Researcher: The target is the transcription modulator YdgT from the Tenebrionibacter/Tenebrionicola group, possibly one domain of it. The site is a mostly helical surface together with the C-terminal tail.

Target sequence: MTVLDYLLKFRKVNTLESLEKLFDRLNYSLTNTNDIINMYRAADHRRAELVSGGRLFDPGQVPKSIWRYVQ

Starting minibinder, 89 residues: SEKEKAEAMIEEAVAKYAKKLGSKGDPDLKDVLYKLAVVAEKGEITDEVLSEAIEELEKMSKDKSLSKDDREIAKELKEALEEIKKKLQ

In silico complex, binder last:
């Protein structure tokens, strides 16, 4: 699965709590290294969206200042 | 091929250190990790790409704005890439 495939899965949830639950489930079940990396990249992207009030960003368009609020 | 083996080793290192960094890891260090993964997945790893990543990780390993844990991860990843680069020679 691509980063975009995982991002679309993560965009179905709208809170950090629900995102982290979905992330933990995927992290437990995934074994393919590329899938794990792509999932991690998508999760980080969705975390940035959610801390920005739910604003959607295209991949690579998240302002760097937003990352300091991802916790 | 040796290149393909090196690219697989890079991807495994990226997954390992992304897990250690967690969600709170330094964004610039995550950027290095994810860029390495992209280049390795595309089969585009070169000596120059590795040397540039190693140089950036060296800077991060000494950057006092990063946490002690993140500086250590930068150092460990740098050392892993140095070993992989050595095996490509």
């Amino acid at each position: 699965m691509t980063v975009l495939d995982y991002l679309l899965k993560f965009r179905k949830v709208n809170t950090l709590e629900s995102l982290e639950k979905l992330f933990d489930r995927l992290n437990y079940s995934l074994t393919n290294t590329n899938d794990i990396i792509n999932m991690y990249r998508a999760a980080d992207h969705r975390r940035a969206e959610l801390v920005s009030g739910g604003r959607l960003f295209d991949p690579g368009q998240v302002p760097k200042s937003i990352w300091r609020y991802v916790q | 091929s040796e290149k393909e083996k090196a690219e697989a080793m890079i991807e495994e290192a990226v997954a390992k250190y992304a897990k250690k960094l967690g969600s709170k890891g330094d964004p610039d260090l995550k950027d290095v990790l994810y860029k390495l993964a992209v280049v390795a997945e595309k089969g585009e790893i070169t000596d120059e790409v590795l040397s540039e990543a190693i140089e950036e990780l060296e800077k991060m390993s000494k950057d006092k704005s990063l946490s002690k844990d993140d500086r250590e991860i930068a150092k460990e990843l740098k050392e892993a890439l140095e070993e992989i680069k050595k095996k490509l020679q």

Modeller: Every structure and outcome here is computed, with nothing measured. The binder meets the target through its first two helices and the loop between them. Each step is compared with the baseline, the best design so far.

Researcher: What does A18L do? Binder Ala18, in helix 1, rests against target Tyr40.

Modeller: Predicted affinity rises sharply, and A18L enters the baseline. Leucine reaches target Ile37 as well as Tyr40, probably filling hydrophobic space that alanine leaves open. Binder Ala15 and Lys19 also gain contacts.

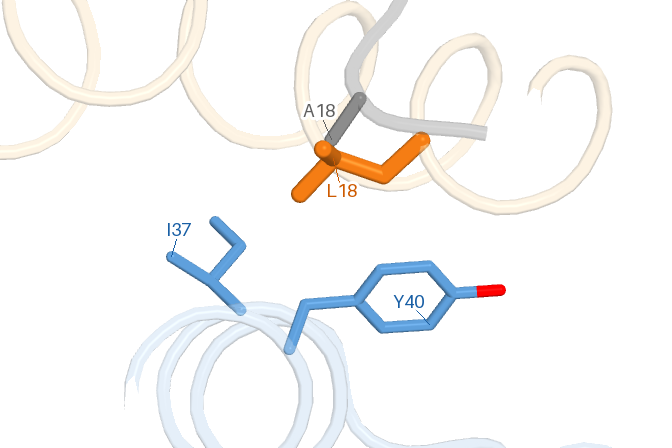
A18L beside target Ile37 and Tyr40, with the old side chain gray, the new one orange and target residues blue. Here and below, any dashes link polar atoms that lie close in one sampled model; the text follows the consensus of the predictions, so the two can differ.

Researcher: And K19V, D28Q and K35Y? Lys19 touches target Ile36 and hydrogen-bonds to the backbone of Asn27 and Leu30. In binder helix 2, Asp28 and Lys35 have no steady partners.

Modeller: The combination ranks worse. Val19 meets target Tyr40, Gln28 meets target Arg68, and Tyr35 finds nothing lasting. Losing lysine's hydrogen bonds may contribute.

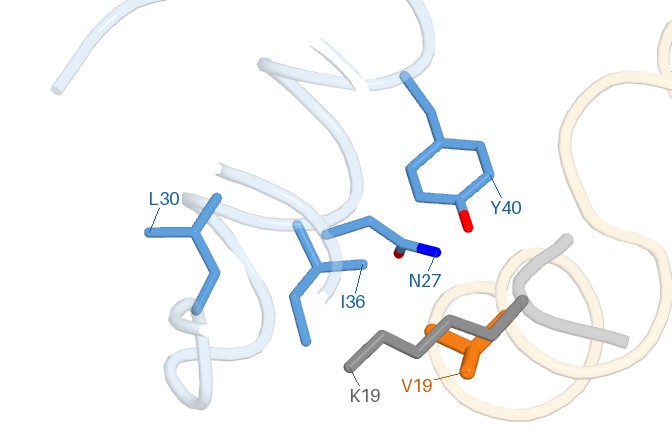
K19V with target Asn27, Leu30, Ile36 and Tyr40.

Researcher: What about K35F alone, at that unengaged position?

Modeller: Predicted affinity decreases, although phenylalanine reaches target Ile66, Tyr69 and Val70. The contacts don't explain the loss.

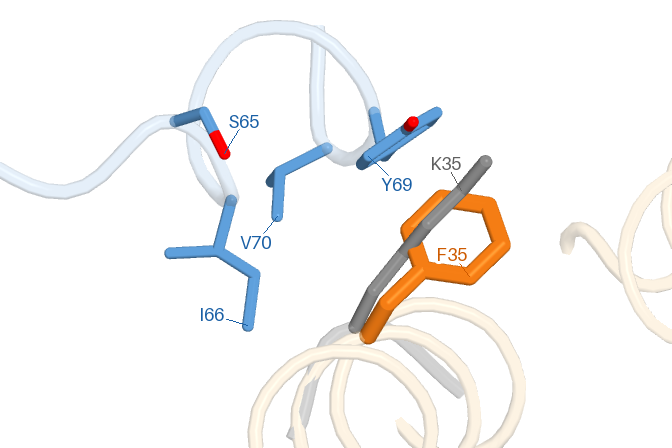
K35F near target Ile66, Tyr69 and Val70.

Researcher: How about A15V with S23V? Ala15 in helix 1 contacts target Thr33, Ile36 and Ile37, while the loop's Ser23 touches target Phe23.

Modeller: The modelled interface improves, and both are kept. The pose shifts: Val15 holds the same partners with more nonpolar surface, Val23 meets target Arg47 and Gln71, and binder Lys30 no longer sits near the positive Arg47. Snugger packing and less repulsion are plausible reasons, though neither substitution is isolated.

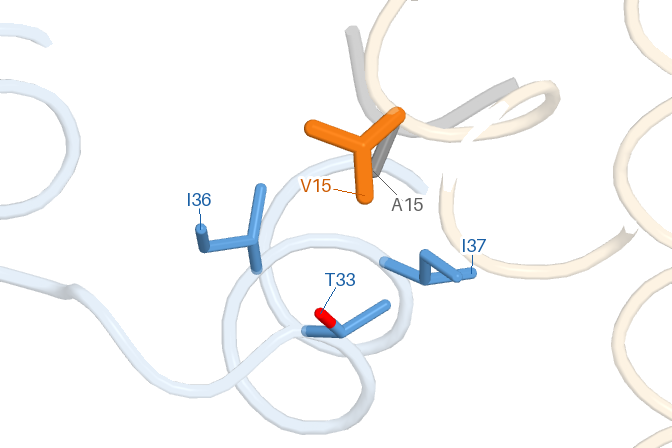
A15V against target Thr33, Ile36 and Ile37.

Researcher: Suppose V23S reverts that loop contact, alongside Y34I. Tyr34 in helix 2 lies against target Ile37, Tyr40 and Arg41, hydrogen-bonding to the latter two's backbone and to Asp44.

Modeller: Predicted affinity falls steeply. In a different pose, Ser23 touches target Asp24, and Ile34 touches target Phe23 and Asp44. Isoleucine's side chain cannot form hydrogen bonds, so an anchor is probably lost, although the reversion may also matter.

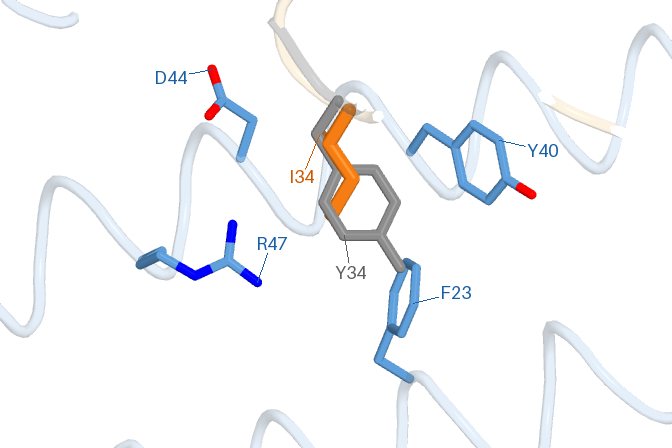
Y34I near target Phe23, Tyr40, Asp44 and Arg47, with the old binder laid onto the new pose.

Researcher: What happens with K19E and V23F? Lys19 now leans on target Tyr40, and Val23 on target Arg47 and Gln71.

Modeller: They are expected to hurt. Phe23 reaches target Leu19, Glu20, Phe23 and Arg47, but Glu19 only grazes Tyr40, and binder Leu18 and Tyr34 both lose target Ile37. Accommodating the ring may disturb the central packing.

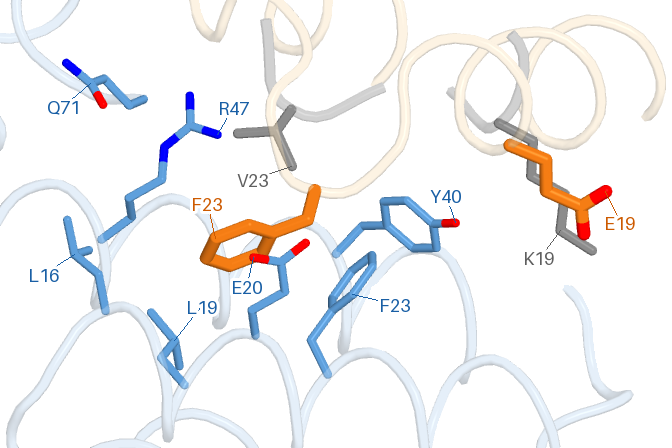
V23F and K19E with target Leu19, Glu20, Phe23, Tyr40 and Arg47.

Researcher: And Y17L with P27S? Tyr17 in helix 1 has no stable target contact, while Pro27 in helix 2 sits against target Trp67.

Modeller: That ranks worse. Leu17 stays unengaged and Ser27 retains Trp67, but binder Leu18, Lys19 and Val23 each lose a contact. The effect may be indirect, through the binder's shape.

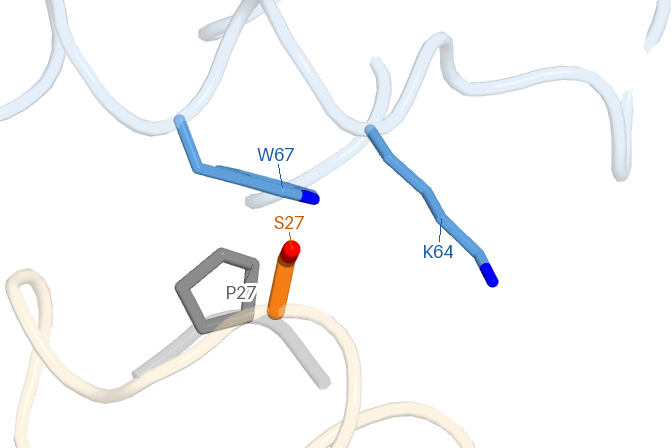
P27S near target Lys64 and Trp67.

Researcher: Consider E11F, L18E and Y34K. Glu11 in helix 1 skims target Thr33, Asn34 and Ile37, while Leu18 and Tyr34 both cover target Ile37 and Tyr40.

Modeller: The modelled interface deteriorates severely, and no reliable pose emerges. Placing two charges against a hydrophobic patch is a likely cause.

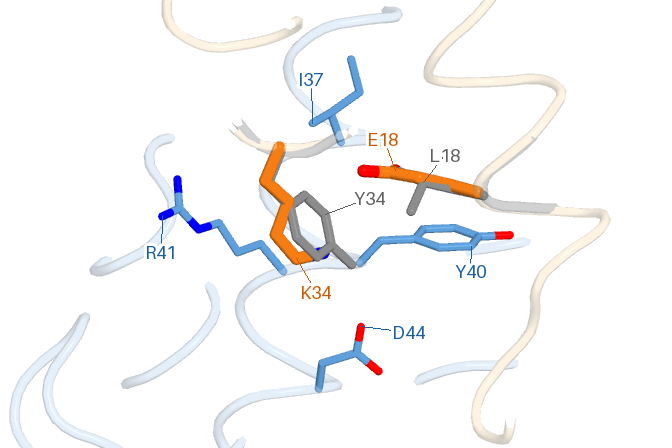
Y34K and L18E laid onto the earlier pose, beside target Ile37, Tyr40, Arg41 and Asp44.

Researcher: What of K19L and P27Y, where the old residues touch target Tyr40 and Trp67 respectively?

Modeller: Predicted affinity falls. Both partners remain, and Tyr27 adds target Asp44, but Val15 loses target Thr33 and Leu18 loses target Ile37. Helix 1 may be seated less well.

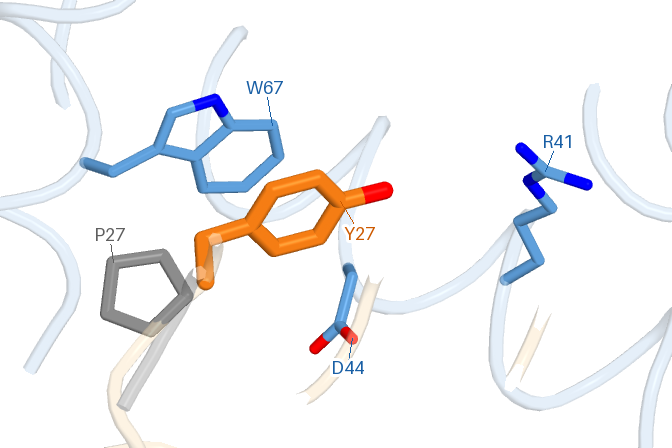
P27Y with target Arg41, Asp44 and Trp67.

Researcher: How do K24G, P27K and V38G fare? The loop's Lys24 contacts target Gln71, Pro27 contacts target Trp67, and Val38 in helix 2 just brushes target Arg41.

Modeller: Predicted affinity increases, and all three join the baseline. Gly24 grazes target Val70 and Gln71, Lys27 keeps Trp67, and Gly38 has no steady partner. The contacts offer no clear explanation. Glycine might ease the loop's turn, or lysine might suit the aromatic ring, but credit can't be assigned.

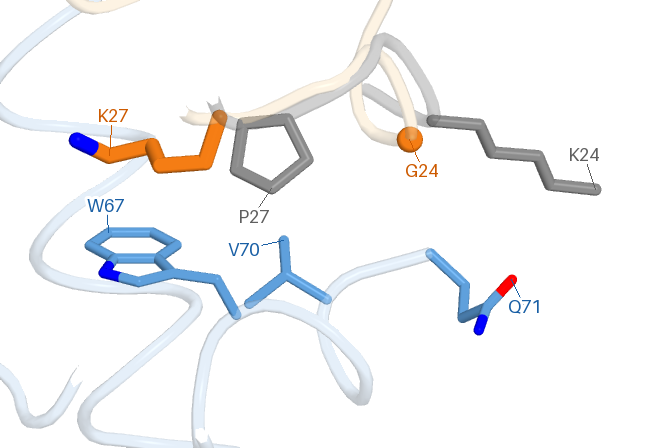
K24G and P27K near target Trp67, Val70 and Gln71.

Researcher: And L18Q with E41Y? Leu18 spans target Ile37 and Tyr40, and Glu41 in helix 2 touches target Asn34.

Modeller: This step ranks far worse, with no dependable placement of the binder. A polar amide probably suits leucine's hydrophobic site poorly, though the new tyrosine could contribute.

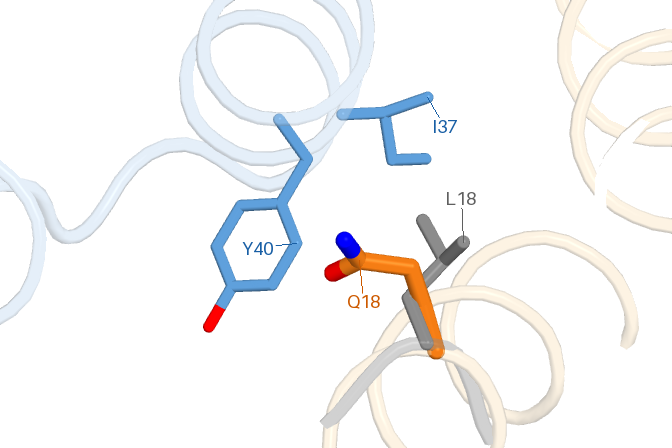
L18Q laid onto the earlier pose, beside target Ile37 and Tyr40.

Researcher: What about L18M, D28K and Y34I? Leu18 has those same partners, Asp28 now forms a salt bridge with target Lys64, and Tyr34 hydrogen-bonds to target Asp44 and the Arg41 backbone.

Modeller: They are expected to hurt greatly, and the pose becomes uncertain. Methionine is still hydrophobic, but reversing a paired charge and removing tyrosine's hydrogen bonds could both be costly.

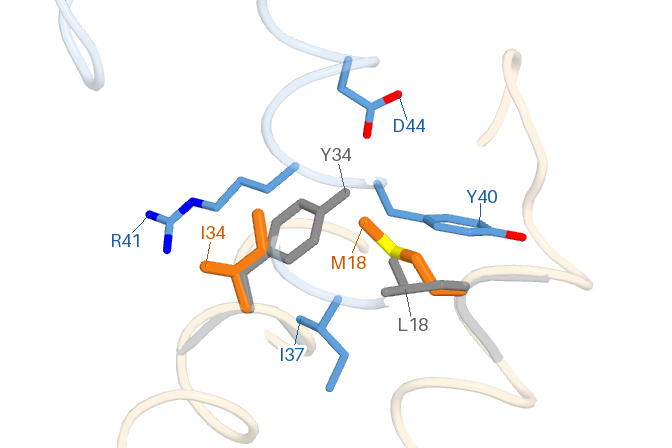
Y34I and L18M laid onto the earlier pose, with target Ile37, Tyr40, Arg41 and Asp44.

Researcher: Take E12P, A37L and E41Q. Glu12 hydrogen-bonds to target Thr33, Ala37 in helix 2 lies against target Ile37, and Glu41 meets target Asn34.

Modeller: Predicted affinity decreases sharply, leaving no trustworthy pose. Proline may distort helix 1 while removing a hydrogen bond, and leucine may crowd alanine's space.

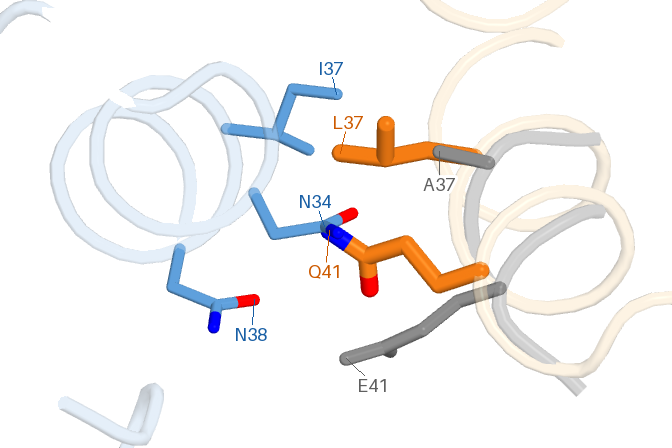
E41Q and A37L laid onto the earlier pose, near target Asn34, Ile37 and Asn38.

Researcher: What does K19R do, where lysine rests on target Tyr40?

Modeller: The ranking is about the same, so the baseline keeps lysine. Arginine preserves the packing and adds a hydrogen bond to Tyr40, which may be worth little in competition with water.

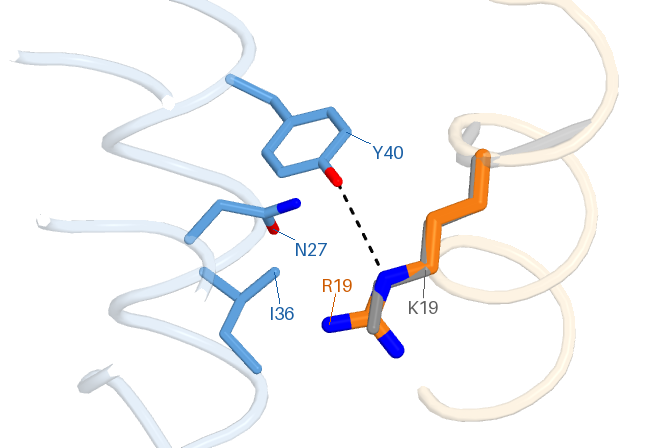
K19R with target Asn27, Ile36 and Tyr40.

Researcher: And E11Q with K30R? Glu11 lightly touches target Thr33, Asn34 and Ile37, and Lys30 in helix 2 makes a salt bridge with target Asp44.

Modeller: The pair ranks far worse. Gln11 hydrogen-bonds to target Asn34, and Arg30 keeps the bridge but approaches target Arg47. Binder Leu18 and Lys19 each lose a contact, perhaps because repulsion unsettles the fit.

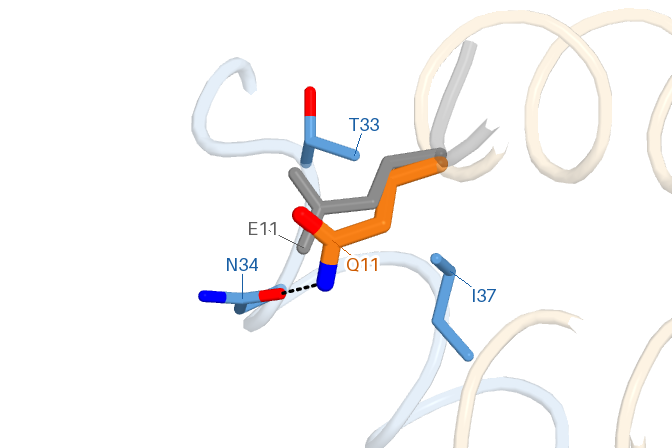
E11Q beside target Thr33, Asn34 and Ile37.

Researcher: How about G24Y and K27M? Gly24 skims target Val70 and Gln71, and Lys27 lies on target Trp67.

Modeller: The modelled interface deteriorates. Tyr24 contacts target Gln71 while binder Val23 loses it, and Met27 touches target Asp44 and Trp67. Binder Lys30 ends up near target Arg47, so repulsion may again contribute.

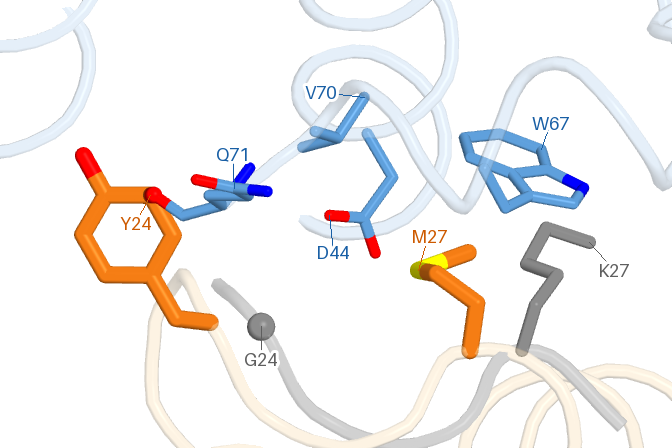
K27M and G24Y with target Asp44, Trp67, Val70 and Gln71.

Researcher: What comes of E41K, where glutamate touches target Asn34?

Modeller: Predicted affinity is essentially unchanged, and glutamate stays. Lysine touches the same neutral residue, suggesting that the sign of the charge matters little here.

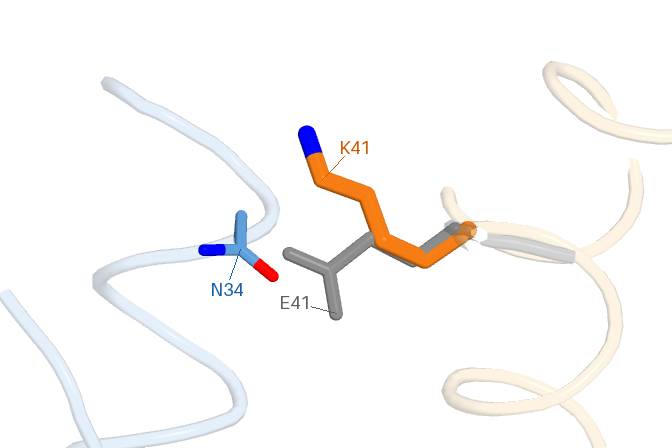
E41K beside target Asn34.

Researcher: And K30R alone, at the salt bridge to target Asp44?

Modeller: Predicted affinity falls steeply, even without E11Q. The bridge survives, but arginine again lies near target Arg47. Binder Leu18, Lys19 and Asp28 lose target Ile37, Tyr40 and Lys64 respectively. The broader charged group probably fits poorly beside a positive neighbour.

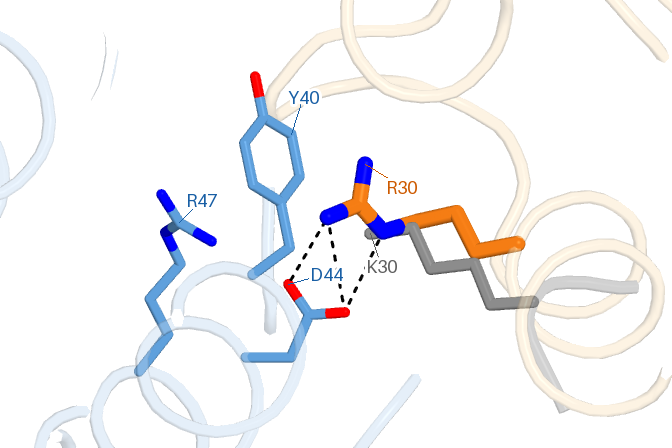
K30R with target Tyr40, Asp44 and Arg47.

Researcher: Which design is best overall?

Modeller: The one carrying A15V, A18L, S23V, K24G, P27K and V38G. It ranks far better than the start, and its interface is confidently predicted.

Its sequence: SEKEKAEAMIEEAVVKYLKKLGVGGDKDLKDVLYKLAGVAEKGEITDEVLSEAIEELEKMSKDKSLSKDDREIAKELKEALEEIKKKLQ

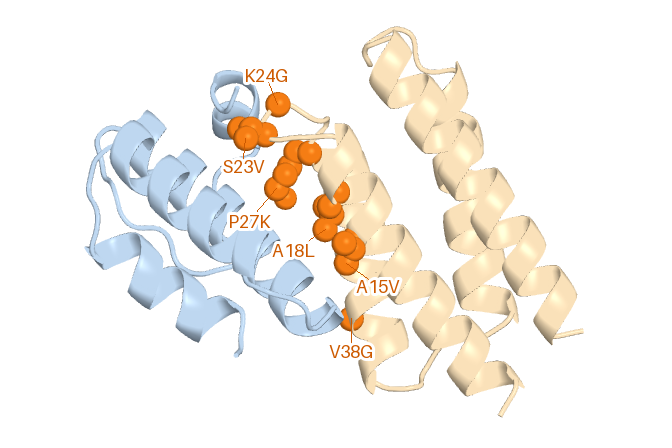
The whole final complex, with the target pale blue, the binder pale orange and side chains that differ from the start as orange spheres.

Researcher: So what does this target want from a binder?

Modeller: The predictions favor hydrophobic cover over target Ile37 and Tyr40. Binder Leu18 has the clearest evidence, with Val14, Val15 and Ala37 packing around the same isoleucine. They also favor lysine over arginine at binder position 30, paired with target Asp44. Binder Tyr34 appears to anchor the centre through its ring and hydrogen bonds, though it is only ever replaced alongside other residues.

Around that core, the favored design pairs binder Glu12 with target Thr33, Lys27 with target Trp67 and Asp28 with target Lys64, and has compact Val23 and Gly24 in its loop. Binder position 19 accepts lysine or arginine, and position 41 glutamate or lysine.

The predictions argue against positive charge close to target Arg47 and, from combined substitutions, against polar residues at binder position 18 or aromatic rings in and beside the loop. Above all, they disfavor gaining outlying contacts at the expense of Leu18's packing against target Ile37.